The target is a Roadblock/LAMTOR2 domain-containing protein from Euryarchaeota archaeon, and the chain shown may be only one domain of it: MLSNIIGDLVDGDSIVAAALINPDGFTIERTSIDLRPNDLMSLFDLTEDADIVSILTTDFTVTRRKFTTGHLVIIQSPKNANIGKARLRLEQSCALIENYL
The binder is a 93-residue minibinder, and this is its starting sequence: SEIEEDLKELRELVDKLVKLVRAGDVEGAMEVAKKIAEALERYQRRVGLSGSKPNLKAEYTFPDMGIPIKSVNDPEKVKEAAERYKKMKEAQQ

Here is the predicted structure of the unmutated complex.
């Protein structure tokens, strides 16, 4: 049985995919769906000071939240999704996610 | 490599942008945002993000800022954030 730390983030509307990455850079859980934005991953690390970064394209948005443990959660939102709703949903889930880290 | 040089330039520019925005330096922040847009376009072309993807926007949220930068490569959004910081600093004087 796969872990379900982040599965409840996906609502099919504002968030269609999610992944949890440990501090060593390994994906330890993912919900989805072939989201492989390798070329976008380097853009998340343009600054070390941000805890939430959204990279918006014309086709989708990816948002990464960095936790104090060094874990990362990445969510993907479809074109025309309400990104504010997606970020709020992620923020509301953060305390629960941190309990499993 | 040329991709690594692009990313290094982008990192330096974003760091500078954040400092200028926090200082309320509206003109300096807008100028850096334009440079970020140019550097991001070069990066996008080099890594093959063509077609419908050349309009990347990046929003960064910093724990201690409070006022977000809605898009680091859009001078109008950077202006908006920098103006709010400038007004905040003036009100505290």

Where does the binder sit? It covers a patch of the target built from a helix (Asp39, Leu40, Ser42, Leu43, Asp45), a neighbouring strand (Asp51 to Thr57), the loop between them (Leu46, Thr47, Asp49, Ala50), and nearby Thr58, Phe60 and Arg87. The patch is largely greasy, with polar and charged residues around it. On the binder, helix 1 supplies Leu7, Leu10, Arg11, Val14 and Asp15, and helix 2 supplies Leu40 and Tyr43. A loop from Leu49 to Leu56 leads into a short strand, Lys57 to Thr61, whose backbone pairs with the target's strand. Phe62 and Pro63 follow it.

How far can the answers be trusted? Every structure and every effect on binding described here is computed, not measured, and whether any of these designs really binds is unknown.

Glu59, in the binder's strand, pairs through its backbone with the target's Ser54 and forms a salt bridge with the target's Arg87. Pro63, in the loop after the strand, packs against the target's Asp51. How is the thermodynamic favourability of binding affected by tryptophan in place of Glu59 together with histidine in place of Pro63?

Prediction: It goes down, by a large margin, so the starting design remains the best design so far. The model places neither new side chain with confidence, so the contacts cannot explain the drop. Losing the negative charge that faces Arg87 may contribute, but the two mutations are not separated.

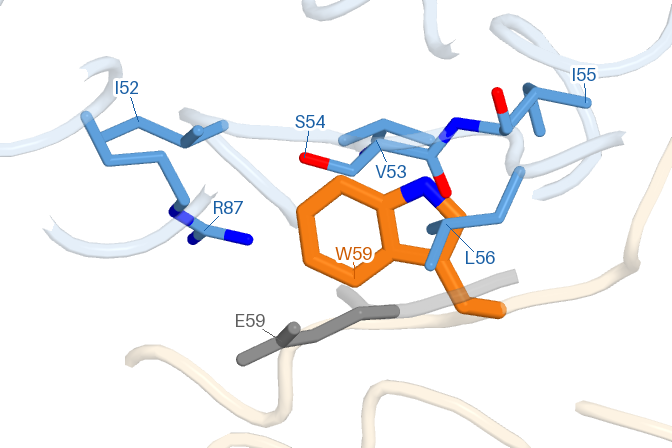
Tryptophan in place of the binder's Glu59 (old side chain gray, new one orange), laid onto the earlier design's pose, with target residues including Ser54, Leu56 and Arg87 in blue. Only one of the repeated predictions is pictured each time, with dashes for its possible hydrogen bonds; the text counts only contacts that most of the models share.

Tyr60, also in the strand, packs on the target's Thr47, Ala50 and Val53, and its side chain hydrogen-bonds to the backbone of the target's Leu43. What is the verdict on leucine in place of Tyr60?

Prediction: Neutral. The variant comes out about level and is not carried forward. Leu60 packs on the same three target residues but loses the hydrogen bond. A likely reading is that greasy contact matters more here than that one polar link.

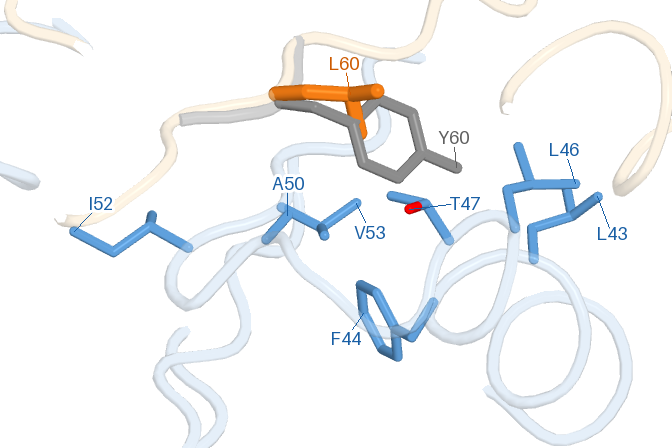
Leucine in place of the binder's Tyr60, beside target residues including Leu43, Thr47, Ala50 and Val53.

Asp15, on helix 1, lies close to the target's Asp49, and both are negatively charged. Which direction does the affinity for the target move with asparagine in place of Asp15?

Prediction: Nowhere; it stays about where it was, and the best design so far is unchanged. Asn15 makes only slight contact with the target's Leu46 and Thr47. The mutation removes a clash of like charges, but by itself that relief seems to be worth little.

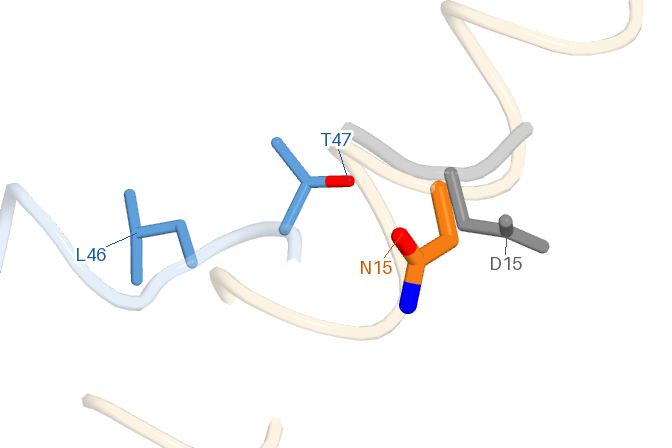
Asparagine in place of the binder's Asp15, near the target's Leu46 and Thr47.

The next variant returns to asparagine in place of Asp15 and adds two mutations: serine in place of Asn55, a loop residue that packs on the target's Thr58, and isoleucine in place of Ala58, a strand residue that only grazes the target's Ser54 and Ile55. I'm tempted to drop this triple variant from the panel. Would that mean missing a better binder?

Prediction: Yes, keep it; it is expected to bind better, and all three mutations carry forward. Ile58 now packs on the target's Leu43, Asn15 hydrogen-bonds to Thr47, and Ser55 has only loose contacts. Since the change at position 15 is neutral alone, the larger greasy side chain at 58 is a plausible source of the gain, though this variant does not isolate it.

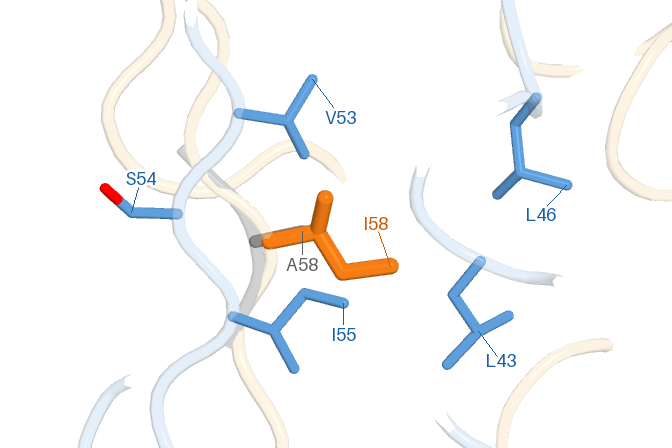
Isoleucine in place of the binder's Ala58, near target residues including Leu43, Ser54 and Ile55.

Ser55 now sits in the loop, lightly touching the target's Leu56, Thr57 and Thr58. I'm worried that asparagine in place of Ser55, which restores the starting residue, might wreck binding. Should I be?

Prediction: No, it should enhance it, and this becomes the best design so far. The modelled contacts hardly account for the gain: Asn55 still only brushes Leu56 and Thr58, and the binder's Leu56 even loses its packing on the target's Leu43. Asparagine's larger polar side chain may suit this edge better, but that is a tentative inference.

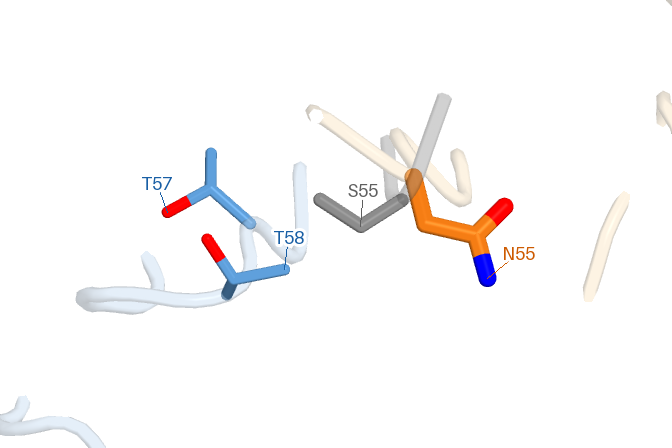
Asparagine in place of the binder's Ser55, near the target's Thr57 and Thr58.

Ile58 packs on the target's Leu43 from the binder's strand. Tag the variant with glutamine in place of Ile58 with one of: better, worse, tie.

Prediction: Worse, and by a large margin, so Ile58 stays. Gln58 lies near Leu43, Leu46, Ser54 and Ile55 but packs firmly on none of them. Helix 2 loosens as well: the binder's Leu40 no longer packs on Leu43, and Tyr43 loses a hydrogen bond to the backbone of Asp39. The probable reason is that a polar side chain is poorly suited to a greasy spot.

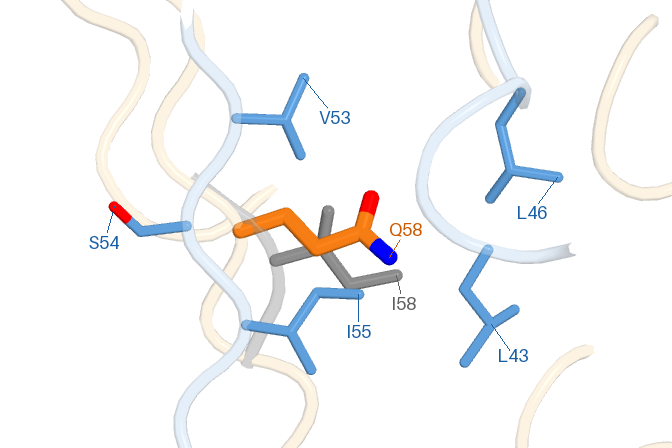
Glutamine in place of the binder's Ile58, near target residues including Leu43, Leu46 and Ile55.

Leu7, near the start of helix 1, packs on the target's Ser42, and Asn15, further along the same helix, hydrogen-bonds to the target's Thr47. How is the favourability of binding affected by tyrosine in place of Leu7 together with glycine in place of Asn15?

Prediction: It goes down, so neither mutation is kept. Tyr7 gains contacts, packing on Ser42 and Leu46 and hydrogen-bonding to the backbone of Ser42, while Gly15 has no steady contact with the target. Glycine has no side chain to replace the lost hydrogen bond and tends to loosen helices, which may outweigh what tyrosine adds. The pair is not tested apart.

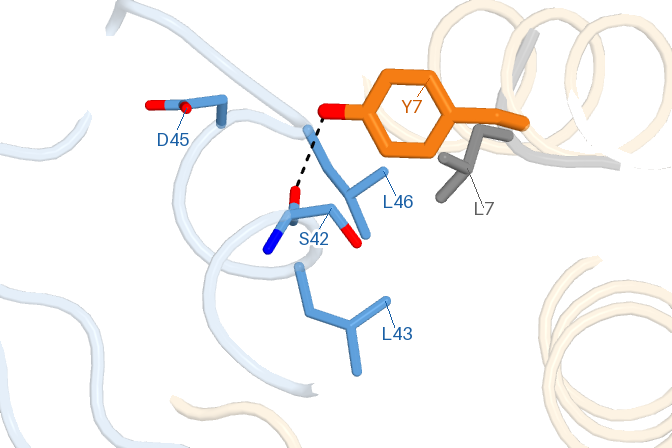
Tyrosine in place of the binder's Leu7, near the target's Ser42, Leu43, Asp45 and Leu46.

Tyr43, on helix 2, packs on the target's Leu43 and its side chain hydrogen-bonds to the backbone of Asp39. Tyr60, in the strand, packs on Thr47, Ala50 and Val53. What is the verdict on tryptophan in place of Tyr43 combined with leucine in place of Tyr60?

Prediction: Beneficial, and both mutations carry forward. Trp43 packs on the target's Asp39 and Leu43, giving up the hydrogen bond, while Leu60 keeps all of the old packing. Leucine at 60 is neutral when tried alone in the starting design, so the broad aromatic face of tryptophan is the likelier source of the gain, though the background has changed since then.

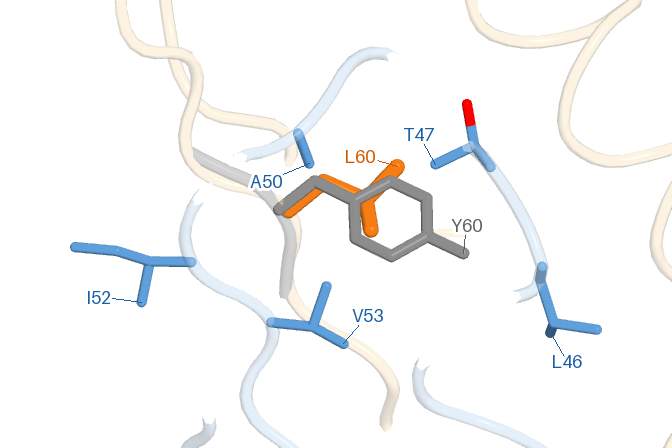
Leucine in place of the binder's Tyr60, near the target's Leu46, Thr47, Ala50, Ile52 and Val53.

Phe62, just past the strand, packs on the target's Asp49 and Ala50, and Pro63 beside it packs on Asp51. Which direction does the affinity for the target move with tryptophan in place of Phe62 and arginine in place of Pro63?

Prediction: Nowhere to speak of; it stays put, and the best design so far is kept. The new contacts are many: Trp62 hydrogen-bonds to Asp49, and Arg63 forms a salt bridge with the target's Glu91. But Arg63 also sits close to the target's Arg65, and the binder's Asn15 loses its hydrogen bond to Thr47. Repulsion between the two arginines may offset part of the gain.

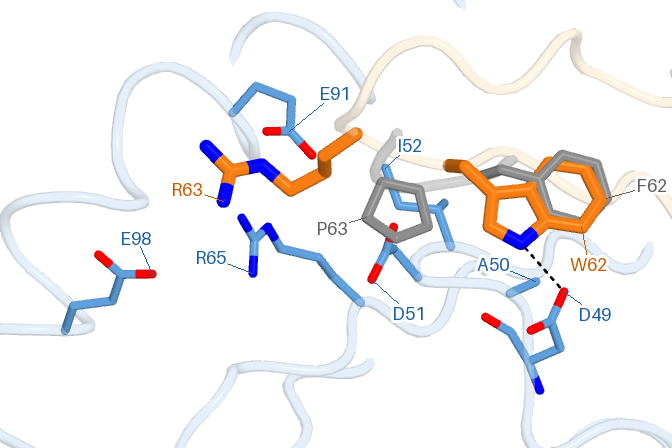
Arginine in place of the binder's Pro63 and tryptophan in place of Phe62, near target residues including Asp49, Asp51, Arg65 and Glu91.

Val14, on helix 1, packs on the target's Leu46 and Thr47, and Leu60 packs on Thr47, Ala50 and Val53. I'm tempted to drop the variant with isoleucine in place of Val14 and glutamine in place of Leu60. Would that mean missing a better binder?

Prediction: No, drop it; binding is expected to decline sharply. Ile14 keeps the packing of the valine, but Gln60 is left just grazing the target's Ile52. That points to position 60, where a polar side chain takes over a greasy role, although the two mutations are only seen together.

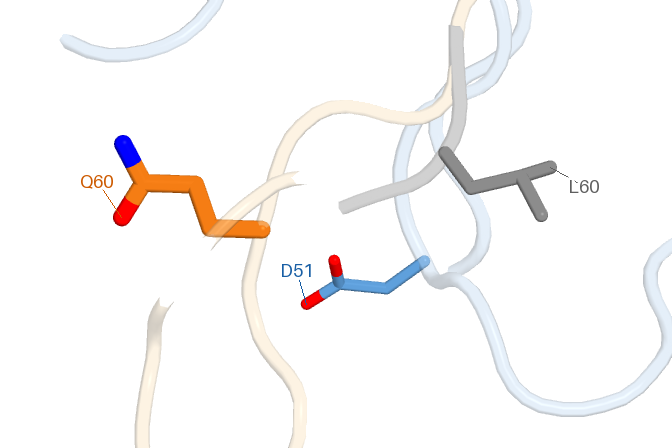
Glutamine in place of the binder's Leu60, with the old binder laid onto the new pose and the target's Asp51 drawn.

Lys53, in the loop before the strand, only grazes the target's Thr58, and Phe62 packs on Asp49 and Ala50. I'm worried that leucine in place of Lys53 with isoleucine in place of Phe62 might wreck binding. Should I be?

Prediction: No, it should enhance it, and both mutations join the best design so far. Leu53 packs on the target's Leu40, Thr57 and Phe60, and the neighbouring Pro54 gains packing and backbone hydrogen bonds at Thr58. Ile62 holds the same contacts as the phenylalanine. The new greasy contact at 53 is the likelier cause, but no variant separates the pair.

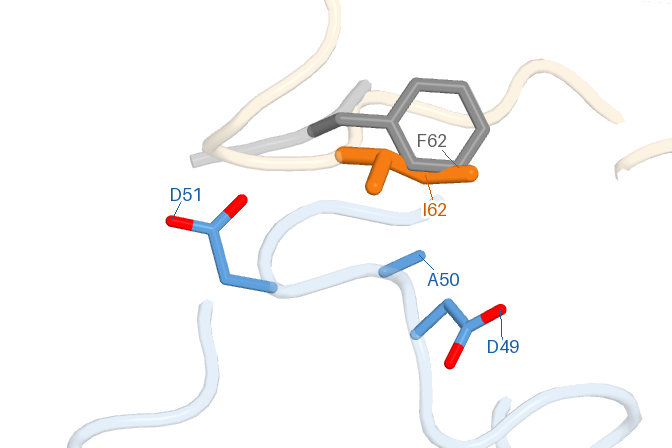
Isoleucine in place of the binder's Phe62, near the target's Asp49, Ala50 and Asp51.

Thr61, in the strand, pairs through its backbone with the target's Asp51 and Ile52, packs on Ile52, and hydrogen-bonds to Arg87. Tag the variant with serine in place of Thr61 with one of: better, worse, tie.

Prediction: Tie, so Thr61 stays. Ser61 reproduces every one of those contacts. Both side chains carry a hydroxyl, and the methyl group that serine lacks appears to matter little.

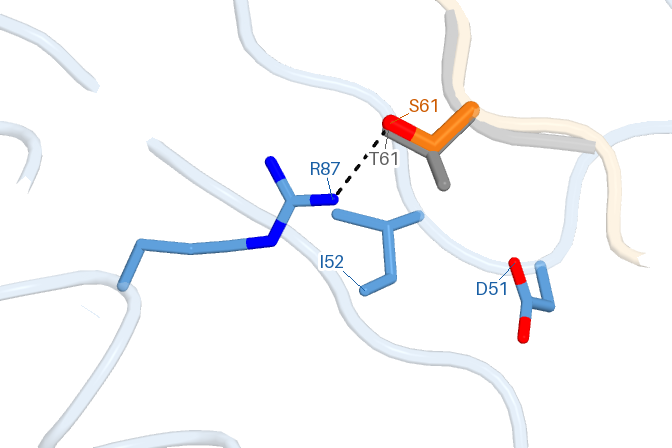
Serine in place of the binder's Thr61, near the target's Asp51, Ile52 and Arg87.

Glu59 still pairs through its backbone with the target's Ser54 and holds its salt bridge with Arg87. How is the favourability of binding affected by aspartate in place of Glu59?

Prediction: It is more or less unaffected, and Glu59 is retained. Asp59 keeps the backbone pairing and packs on the target's Leu56, but the salt bridge is gone. Aspartate is shorter yet still negative, so a general attraction to Arg87 may persist without the direct contact.

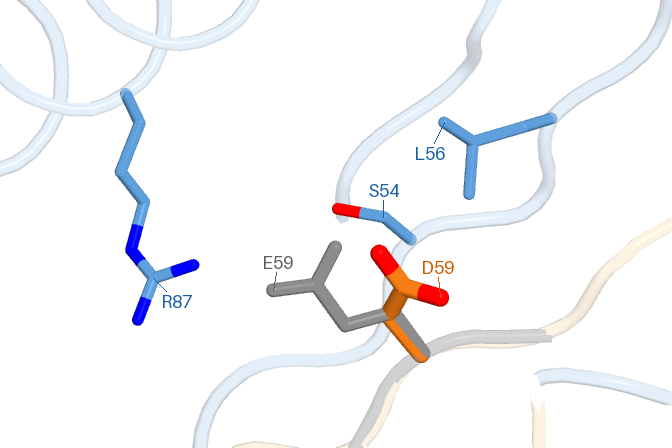
Aspartate in place of the binder's Glu59, near the target's Ser54, Leu56 and Arg87.

Arg11, on helix 1, packs on the target's Leu46, and Ile62 packs on Asp49 and Ala50. What is the verdict on isoleucine in place of Arg11 together with histidine in place of Ile62?

Prediction: Detrimental, strongly so, and the best design so far stands. Both new side chains keep the packing of the old ones, so the direct contacts do not explain the result. The losses are elsewhere: Asn15 drops its hydrogen bond to Thr47, and Pro54 drops its backbone hydrogen bonds to Thr58. Which mutation is responsible remains open.

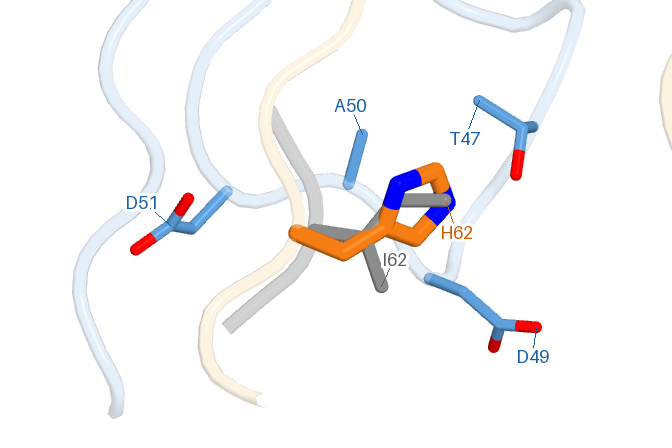
Histidine in place of the binder's Ile62, near the target's Thr47, Asp49, Ala50 and Asp51.

Val18, on helix 1, only brushes the target's Asp49. Glu59 holds the salt bridge with Arg87, and Leu60 packs on Thr47, Ala50 and Val53. Which direction does the affinity for the target move with histidine in place of Val18, lysine in place of Glu59 and valine in place of Leu60?

Prediction: Downward, and a long way, so none of the three is kept. Lys59 packs on the target's Leu56 but brings a positive charge to the neighbourhood of Arg87. Val60, smaller than leucine, only skims Val53 and Ser54, and His18 barely reaches Thr47. Charge repulsion and lost greasy contact are both plausible causes, and the variant cannot rank them.

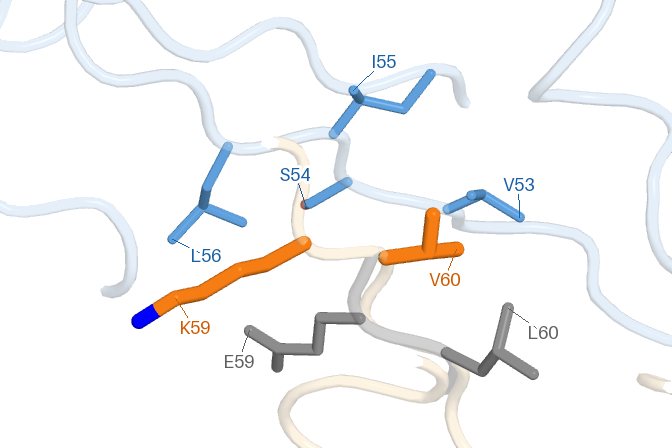
Lysine in place of the binder's Glu59 and valine in place of Leu60, with the old binder laid onto the new pose, near the target's Val53, Ser54, Ile55 and Leu56.

Arg11 packs on the target's Leu46 from helix 1. I'm tempted to drop the variant with glutamate in place of Arg11 from the panel. Would that mean missing a better binder?

Prediction: No, it is expected to bind about the same, and Arg11 stays. Glu11 also packs on Leu46. Reversing the charge makes little difference, which suggests that the packing counts for more than the charge here.

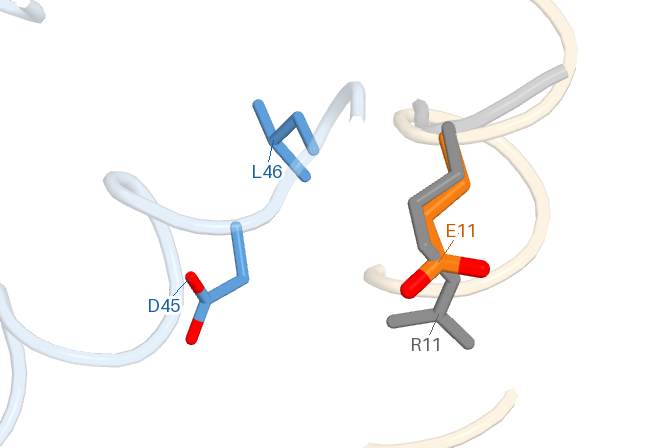
Glutamate in place of the binder's Arg11, near the target's Asp45 and Leu46.

Which design is the overall best? It is the one carrying Asn15, Trp43, Leu53, Ile58, Leu60 and Ile62 in place of the starting residues, with Asn55 as it was at the start. It is predicted to bind far better than the starting design, and its modelled interface is confident: SEIEEDLKELRELVNKLVKLVRAGDVEGAMEVAKKIAEALERWQRRVGLSGSLPNLKIELTIPDMGIPIKSVNDPEKVKEAAERYKKMKEAQQ

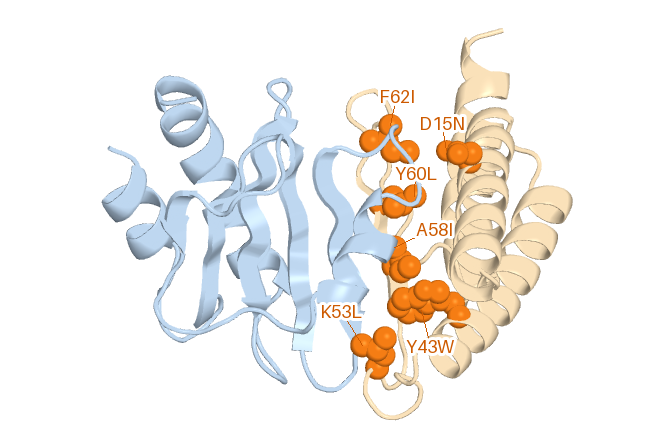
The whole final complex, target pale blue and binder pale orange, with the side chains that differ from the start shown as orange spheres.

What does this target want from a binder? The predictions favor greasy side chains over the greasy patch. Position 58 is the clearest case: isoleucine packs on the target's Leu43, and glutamine alone costs a great deal. Position 60 wants a side chain large enough to reach Thr47, Ala50 and Val53. Tyrosine and leucine both manage it, while glutamine and valine lose that packing in variants that fare much worse, though each has company. Tryptophan at 43 and leucine at 53 both arrive in improved pairs and are probably helpful. At 62, phenylalanine and isoleucine make the same packing contacts, and histidine is a risk, seen only alongside a change at 11.

Around the edge, the needs are polar. Position 59 is best kept negative near the target's Arg87: aspartate is tolerated, while tryptophan and lysine appear only in combinations that do far worse. Asparagine is favored over serine at 55. At 15, asparagine is safe and can reach Thr47, whereas glycine gives up that contact in a weaker pair. Position 61 accepts threonine or serine, and position 11 accepts arginine or glutamate.

What should be avoided? Above all, polar side chains where the target is greasy, and positive charge facing Arg87. Extra contacts are no guarantee either, since the variants with tyrosine at 7 and arginine at 63 gain some without any predicted improvement.